# Mutating a minibinder against a bifunctional nuclease family protein

A phenylalanine in a loop of the target marked the site, lying against the third helix of a 68-residue minibinder. The target was a bifunctional nuclease family protein from Bacteroidales.

Target sequence: MKKVQIQVIGISENKVVSEFLLLLLGETEGDFKFPILIGKAEANAISMKLHAIQSPRPLIYEVMLNCAAEMGIRLQETFIYKIEKEIFCTKLIWRTPTSSFETEIRISDGVAMAIYAGCPIYAAESIFSELSAQMANNNTKTVEEKSMKELNNSELAQLLQKCLDNEDYERAAKIRDELNYRKN

Starting binder: QLRQFRIRLAAIALNSDDEEEIEDIIEFLFDFAEEDPEGRALLEKFMEIFEQNPTVGRIAKRVERRRQ

Binding was never measured; all structures and outcomes here came from computer prediction. Each round mutated the parent sequence, meaning the best design up to that point.

## Round 1: p.Gln4Trp and p.Phe46Ile

With p.Gln4Trp and p.Phe46Ile, the binder was predicted to bind far worse, and the parent sequence was retained. Gln4, in the first helix, had touched target Glu86, while Phe46, in the third, had rested on target Leu22. The variant could not be placed reliably, so neither mutation could be singled out.

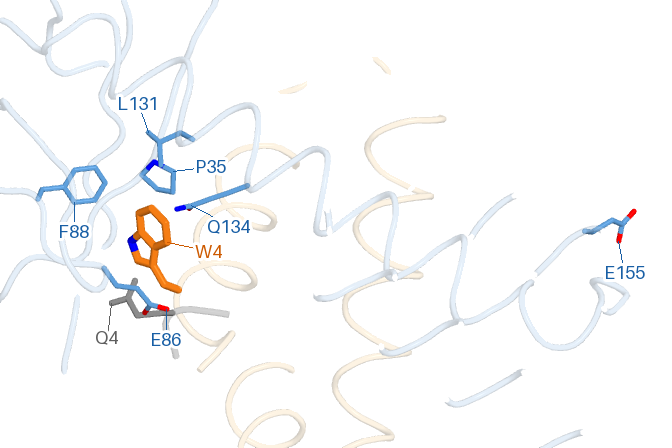
The p.Gln4Trp mutation near target Glu86, Phe88 and Leu131, with the old side chain gray, the new one orange and target residues blue. Only one of the repeated predictions is pictured each time, with dashes for its possible hydrogen bonds; some don't hold up in repeat predictions, and the text doesn't count them.

## Round 2: p.Gln1Ile and p.Glu44Gln

Predicted affinity was much lower with p.Gln1Ile and p.Glu44Gln, and both were dropped. The binder's terminal Gln1 had lacked a steady partner, and its third-helix Glu44 had lain against target Val16. No dependable arrangement emerged, and the old contacts did not explain so large a loss.

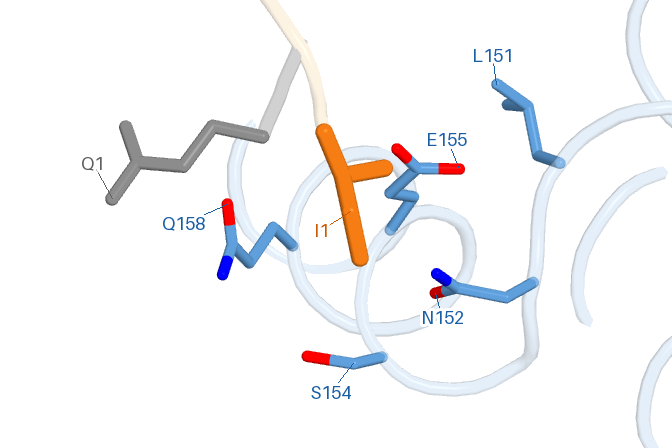
The p.Gln1Ile variant, overlaid on the parent's pose, near target Leu151, Glu155 and Gln158.

## Round 3: p.Arg8Val and p.Ile12Ala

The pair p.Arg8Val and p.Ile12Ala came out far behind in the prediction and was discarded. In the first helix, Arg8 had touched target Gln134 and formed a salt bridge with target Glu150, while Ile12 had met target Met135. Both side chains became shorter, but the variant's placement was too uncertain to show what mattered.

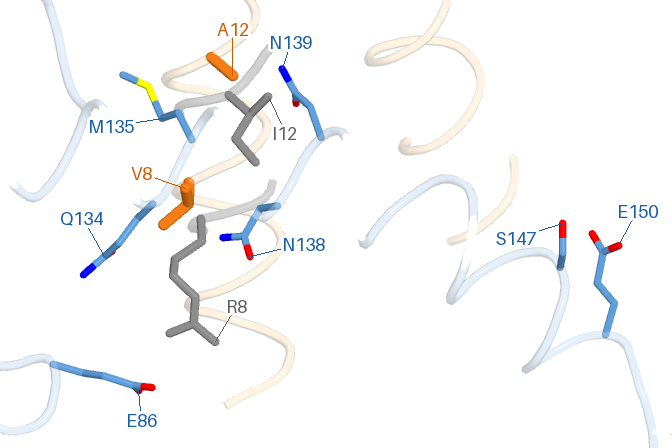
The p.Arg8Val and p.Ile12Ala mutations near target Gln134, Met135 and Glu150.

## Round 4: p.Gln1Ser and p.Lys45His

Carrying p.Gln1Ser and p.Lys45His, the binder was predicted to bind better and became the parent sequence. Unlike the glutamine, Ser1 hydrogen-bonded to target Glu86, using both backbone and side chain. Its neighbor Leu2 gained contact with target Leu151, Glu155 and Gln158.

Binder Lys45 had bonded to the backbone of target Glu13 and Val16. His45 instead bonded to target Ser12, Ser18 and the Phe20 backbone, kept the lysine's packing partners and reached target Leu21. A compact ring that both donates and accepts hydrogen bonds plausibly suited this serine-bearing loop, though either mutation could have supplied the gain.

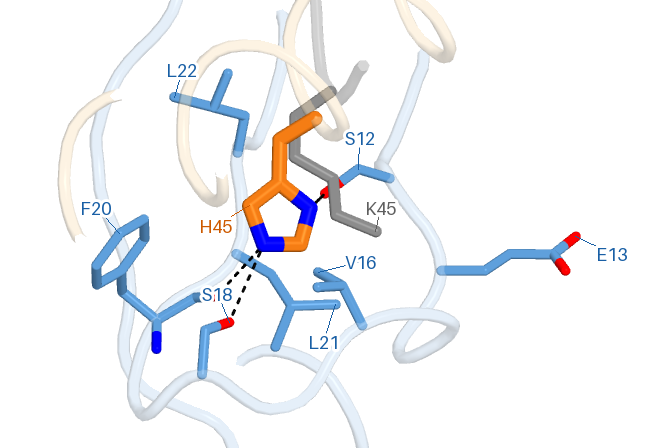
The p.Lys45His mutation among target Ser12, Ser18, Phe20 and Leu22.

## Round 5: p.Gln4Trp and p.Ile12Ala

Combining p.Gln4Trp with p.Ile12Ala gave higher predicted affinity, and both were carried forward. Where Gln4 had met only target Glu86, Trp4 also lay against target Ile83 and Phe88 and hydrogen-bonded to target Glu150. Its broad ring seemed suited to those nonpolar strand residues. Binder Ala12 kept the isoleucine's contact with target Val143 but lost target Met135.

Each mutation had earlier belonged to a pair that fell far behind, so a poor pair did not condemn both its members.

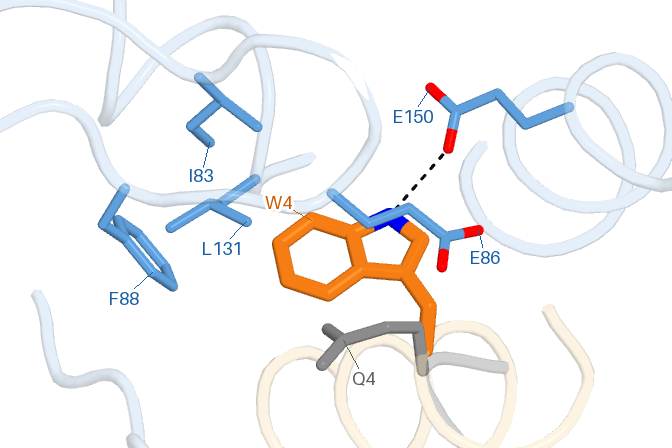
The p.Gln4Trp mutation beside target Ile83, Glu86, Phe88 and Glu150.

## Round 6: p.Arg8Gln and p.Glu34Phe

After p.Arg8Gln and p.Glu34Phe, predicted affinity was essentially unchanged, and neither was kept. Binder Gln8 gave up the salt bridge to target Glu150 and only grazed the region around target Gln134. In the second helix, Phe34 lost the glutamate's backbone hydrogen bond to target Lys162. The binder shifted, and the salt bridge appeared dispensable in this setting.

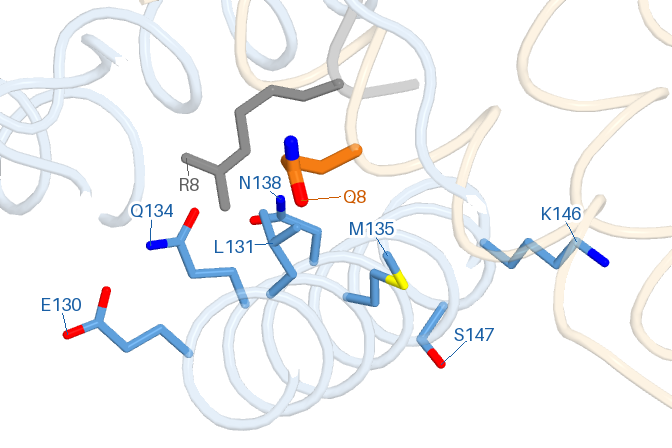
The p.Arg8Gln mutation near target Leu131, Gln134, Met135 and Asn138.

## Round 7: p.Trp4Phe and p.Ala11Thr

The variant with p.Trp4Phe and p.Ala11Thr came out level in the prediction, so the parent sequence stood. Binder Phe4 still covered target Ile83, Glu86 and Phe88, without the bond to target Glu150. Thr11 reached target Phe32 and Phe34, whereas alanine had only skimmed the surface. Ring packing may have mattered more than the hydrogen bond, unless the threonine offset a loss.

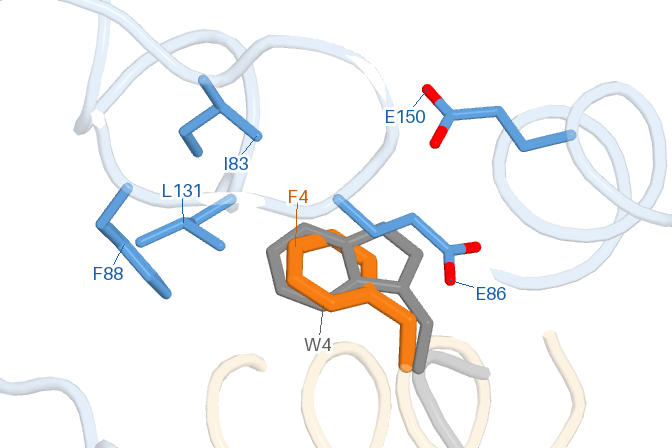
The p.Trp4Phe mutation beside target Ile83, Glu86 and Phe88.

## Round 8: p.Ile7Gln and p.Phe28Arg

With p.Ile7Gln and p.Phe28Arg, the binder was predicted to bind more weakly and was set aside. Its position 7 traded contact with target Leu37 for packing and a backbone hydrogen bond at target Pro35. Second-helix Phe28 had nestled against target Leu159, Cys163 and Arg171, but Arg28 found no lasting partner. The binder moved, and its Leu2 and Phe5 lost contacts, so the cost may have been spread across the interface.

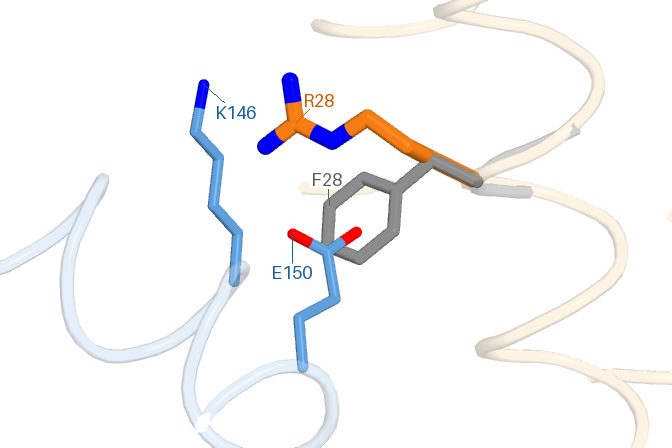
The p.Phe28Arg mutation, with the old binder overlaid on the new pose, near target Lys146 and Glu150.

## Round 9: p.Leu2Gly and p.Trp4Met

The mutations p.Leu2Gly and p.Trp4Met lowered predicted affinity and were not kept. Binder Met4 retained the tryptophan's packing partners, though not its hydrogen bond. Gly2 lost all the leucine's contacts, the binder shifted, and Ser1 let go of target Glu86. Glycine lacks a side chain and favors helices poorly, so it may have loosened this end, although its effect was not isolated.

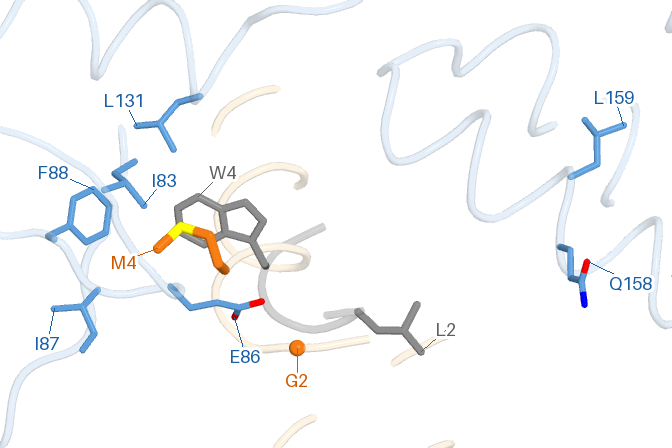
The p.Trp4Met and p.Leu2Gly mutations near target Ile83, Glu86, Phe88 and Gln158.

## Round 10: p.Asp36Glu and p.Gln52Phe

With p.Asp36Glu and p.Gln52Phe, the design was predicted to bind more tightly and became the parent sequence. Third-helix Gln52 had hydrogen-bonded to the backbone of target Ile11. Phe52 instead lay across target Ile9, Gly10 and Leu24, a nonpolar strand surface where glycine plausibly left room for a ring. Binder Leu42 also gained target Leu22. Loop position 36 only brushed the target before and after, making Phe52 the likelier, but unproven, contributor.

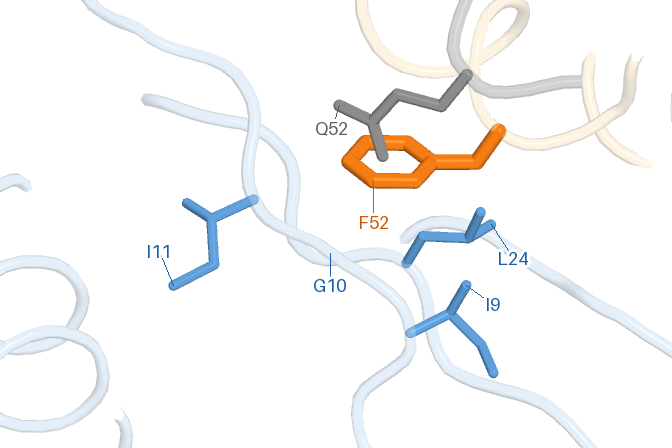
The p.Gln52Phe mutation beside target Ile9, Gly10, Ile11 and Leu24.

## Round 11: p.Trp4Tyr and p.Asn15Ile

Predicted affinity fell sharply with p.Trp4Tyr and p.Asn15Ile, and both were rejected. Binder Trp4 had occupied the patch around target Phe88, while first-helix Asn15 had touched target Phe32 and bonded to the backbone of target Lys33. The variant had no trustworthy placement. An isoleucine side chain cannot make that bond, and position 4 had tolerated phenylalanine, so suspicion fell on position 15 without clearing the tyrosine.

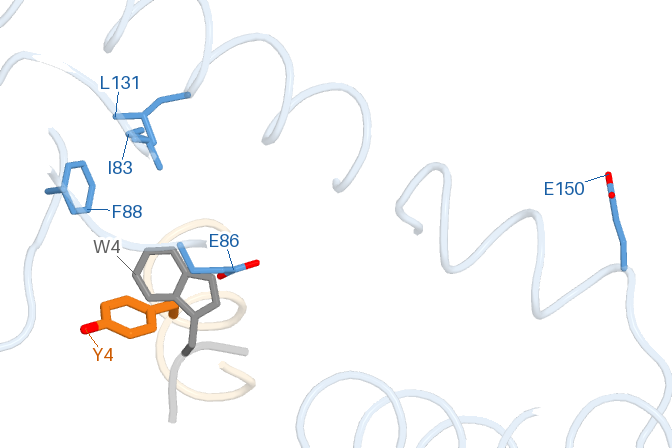
The p.Trp4Tyr mutation near target Ile83, Glu86, Phe88 and Leu131.

## Round 12: p.Ser1Tyr and p.Asp24Trp

The pair p.Ser1Tyr and p.Asp24Trp came out behind in the prediction and was dropped. Binder Tyr1 kept only the backbone bond to target Glu86. Second-helix Trp24 forfeited the aspartate's salt bridge with target Arg171 and engaged nothing steadily. Binder Leu2 and Phe5 also lost packing, which may have contributed.

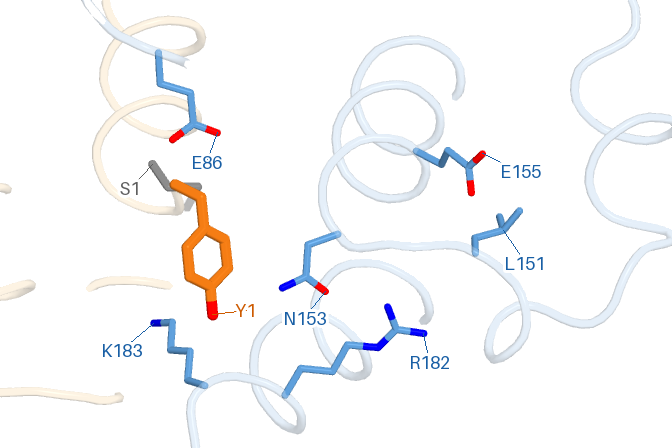
The p.Ser1Tyr mutation near target Glu86, Leu151 and Glu155.

## Round 13: p.Ile7Trp and p.Glu35Tyr

A binder bearing p.Ile7Trp and p.Glu35Tyr was predicted to bind worse, leaving the parent sequence in place. Its Ile7 had by now made only glancing contact, whereas Trp7 met target Phe34, Pro35, Phe88 and Leu131. Second-helix Tyr35 kept target Lys162 and added target Leu159, Cys163 and Asn166. Both new residues also formed hydrogen bonds. However, the binder shifted, and losses at its Leu2 and Phe5 perhaps outweighed these gains.

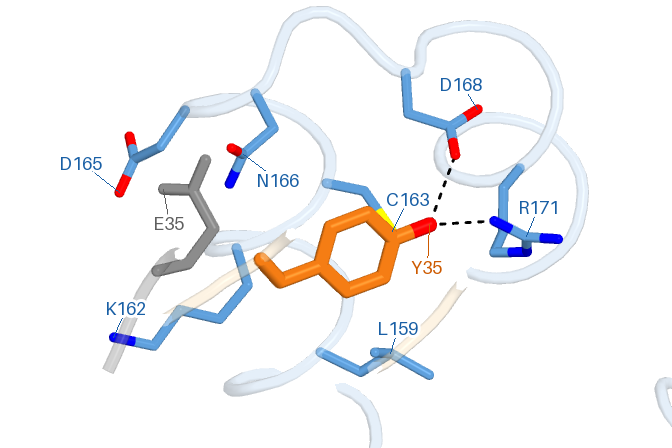
The p.Glu35Tyr mutation among target Leu159, Lys162, Asn166 and Asp168.

## Round 14: p.Ala11Gln and p.Asp31Gln

Introducing p.Ala11Gln and p.Asp31Gln left predicted affinity about the same, and neither was adopted. Binder Gln11 extended beyond the alanine to target Phe32, Phe34, Pro35 and Met135 and bonded to the backbone of target Leu131. Second-helix Gln31 lost the aspartate's contact with target Asn166. The binder moved, again shedding contacts at its Leu2 and Phe5, so gains and losses may have cancelled.

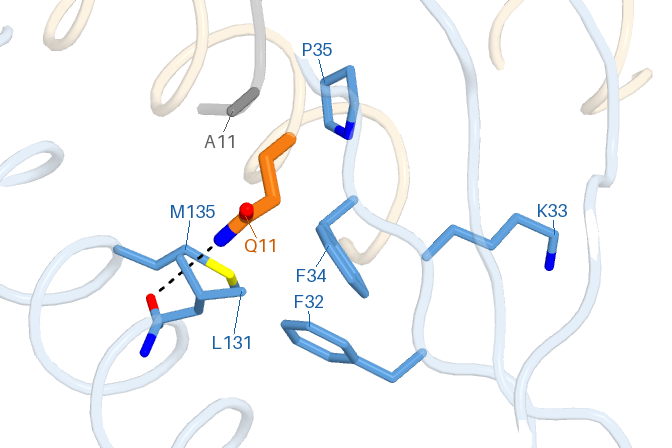
The p.Ala11Gln mutation among target Phe32, Phe34, Leu131 and Met135.

## Round 15: p.Asp24Arg and p.Phe28Arg

With p.Asp24Arg and p.Phe28Arg, the binder was predicted to bind about as well, and the parent sequence stayed. Its position 24 lost the salt bridge to target Arg171. Position 28 exchanged packing around target Leu159 for a hydrogen bond to the backbone of target Asn138. Repositioning of the binder may have compensated, suggesting that neither original side chain was essential and that neither alone explained round 8 or 12.

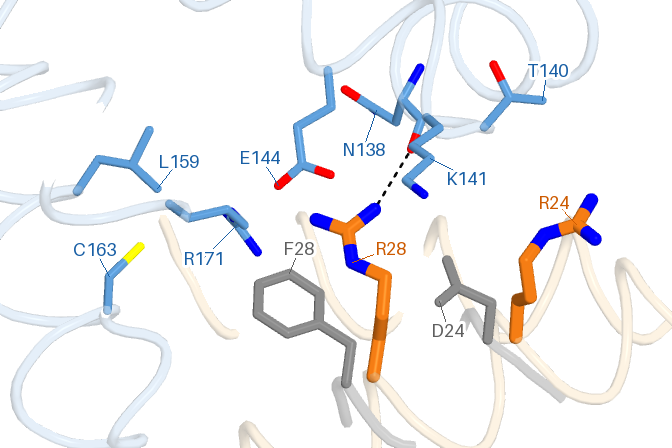
The p.Phe28Arg and p.Asp24Arg mutations near target Asn138, Glu144, Leu159 and Arg171.

## Round 16: p.Ala11Met and p.Glu48Asp

The pair p.Ala11Met and p.Glu48Asp came out roughly even in the prediction and was not kept. Binder Met11 replaced light contact with packing against target Phe32, Phe34, Pro35 and Leu131, while Trp4 lost target Ile83. Third-helix Asp48 preserved the glutamate's contacts with target Ser12 and Glu13 but sat close to the latter's negative charge. Repulsion may have offset the added packing, or that packing may have been worth little.

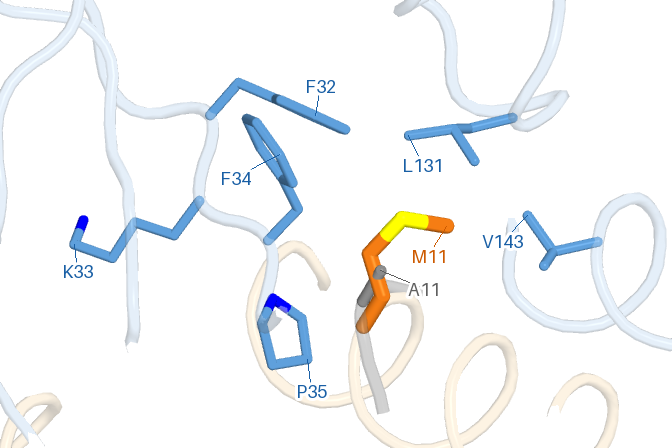
The p.Ala11Met mutation among target Phe32, Phe34, Pro35 and Leu131.

## What the predictions favored

The best design came from round 10 and was predicted to bind far better than the start. It carried p.Gln1Ser, p.Gln4Trp, p.Ile12Ala, p.Asp36Glu, p.Lys45His and p.Gln52Phe.

Final binder: SLRWFRIRLAAAALNSDDEEEIEDIIEFLFDFAEEEPEGRALLEHFMEIFEFNPTVGRIAKRVERRRQ

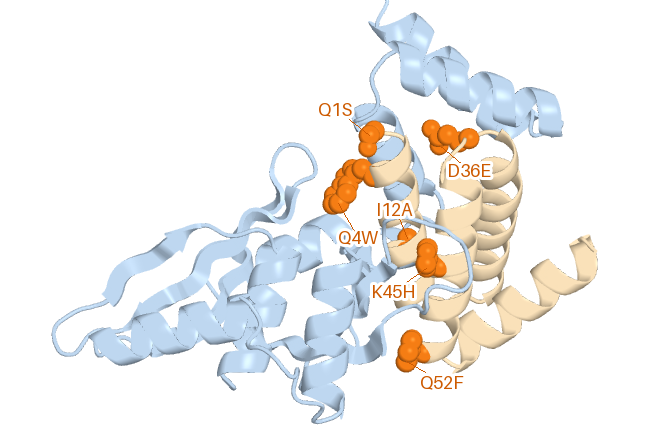
The final complex, with the target pale blue, the binder pale orange and side chains differing from the start as orange spheres.

Because mutations came in pairs, preferences at single positions remained inferences. At the binder's N-terminal end, the predictions favored a small hydrogen-bonding residue at position 1 beside target Glu86, nonpolar Leu2 and Phe5 around target Leu151, and tryptophan or phenylalanine at 4 against target Ile83 and Phe88. Further along, they favored keeping Asn15 for the backbone of target Lys33. In the third helix, they favored histidine at 45 for the loop around target Phe20, and phenylalanine at 52 over target Gly10.

Larger side chains at binder position 11 brought no net gain, and the salt bridges from 8 and 24 seemed replaceable. The predictions argued against glycine at 2, and more tentatively against valine at 8 and isoleucine at 15 or 46. They also disfavored added bulk where it came with a loss of the packing by binder Leu2 and Phe5.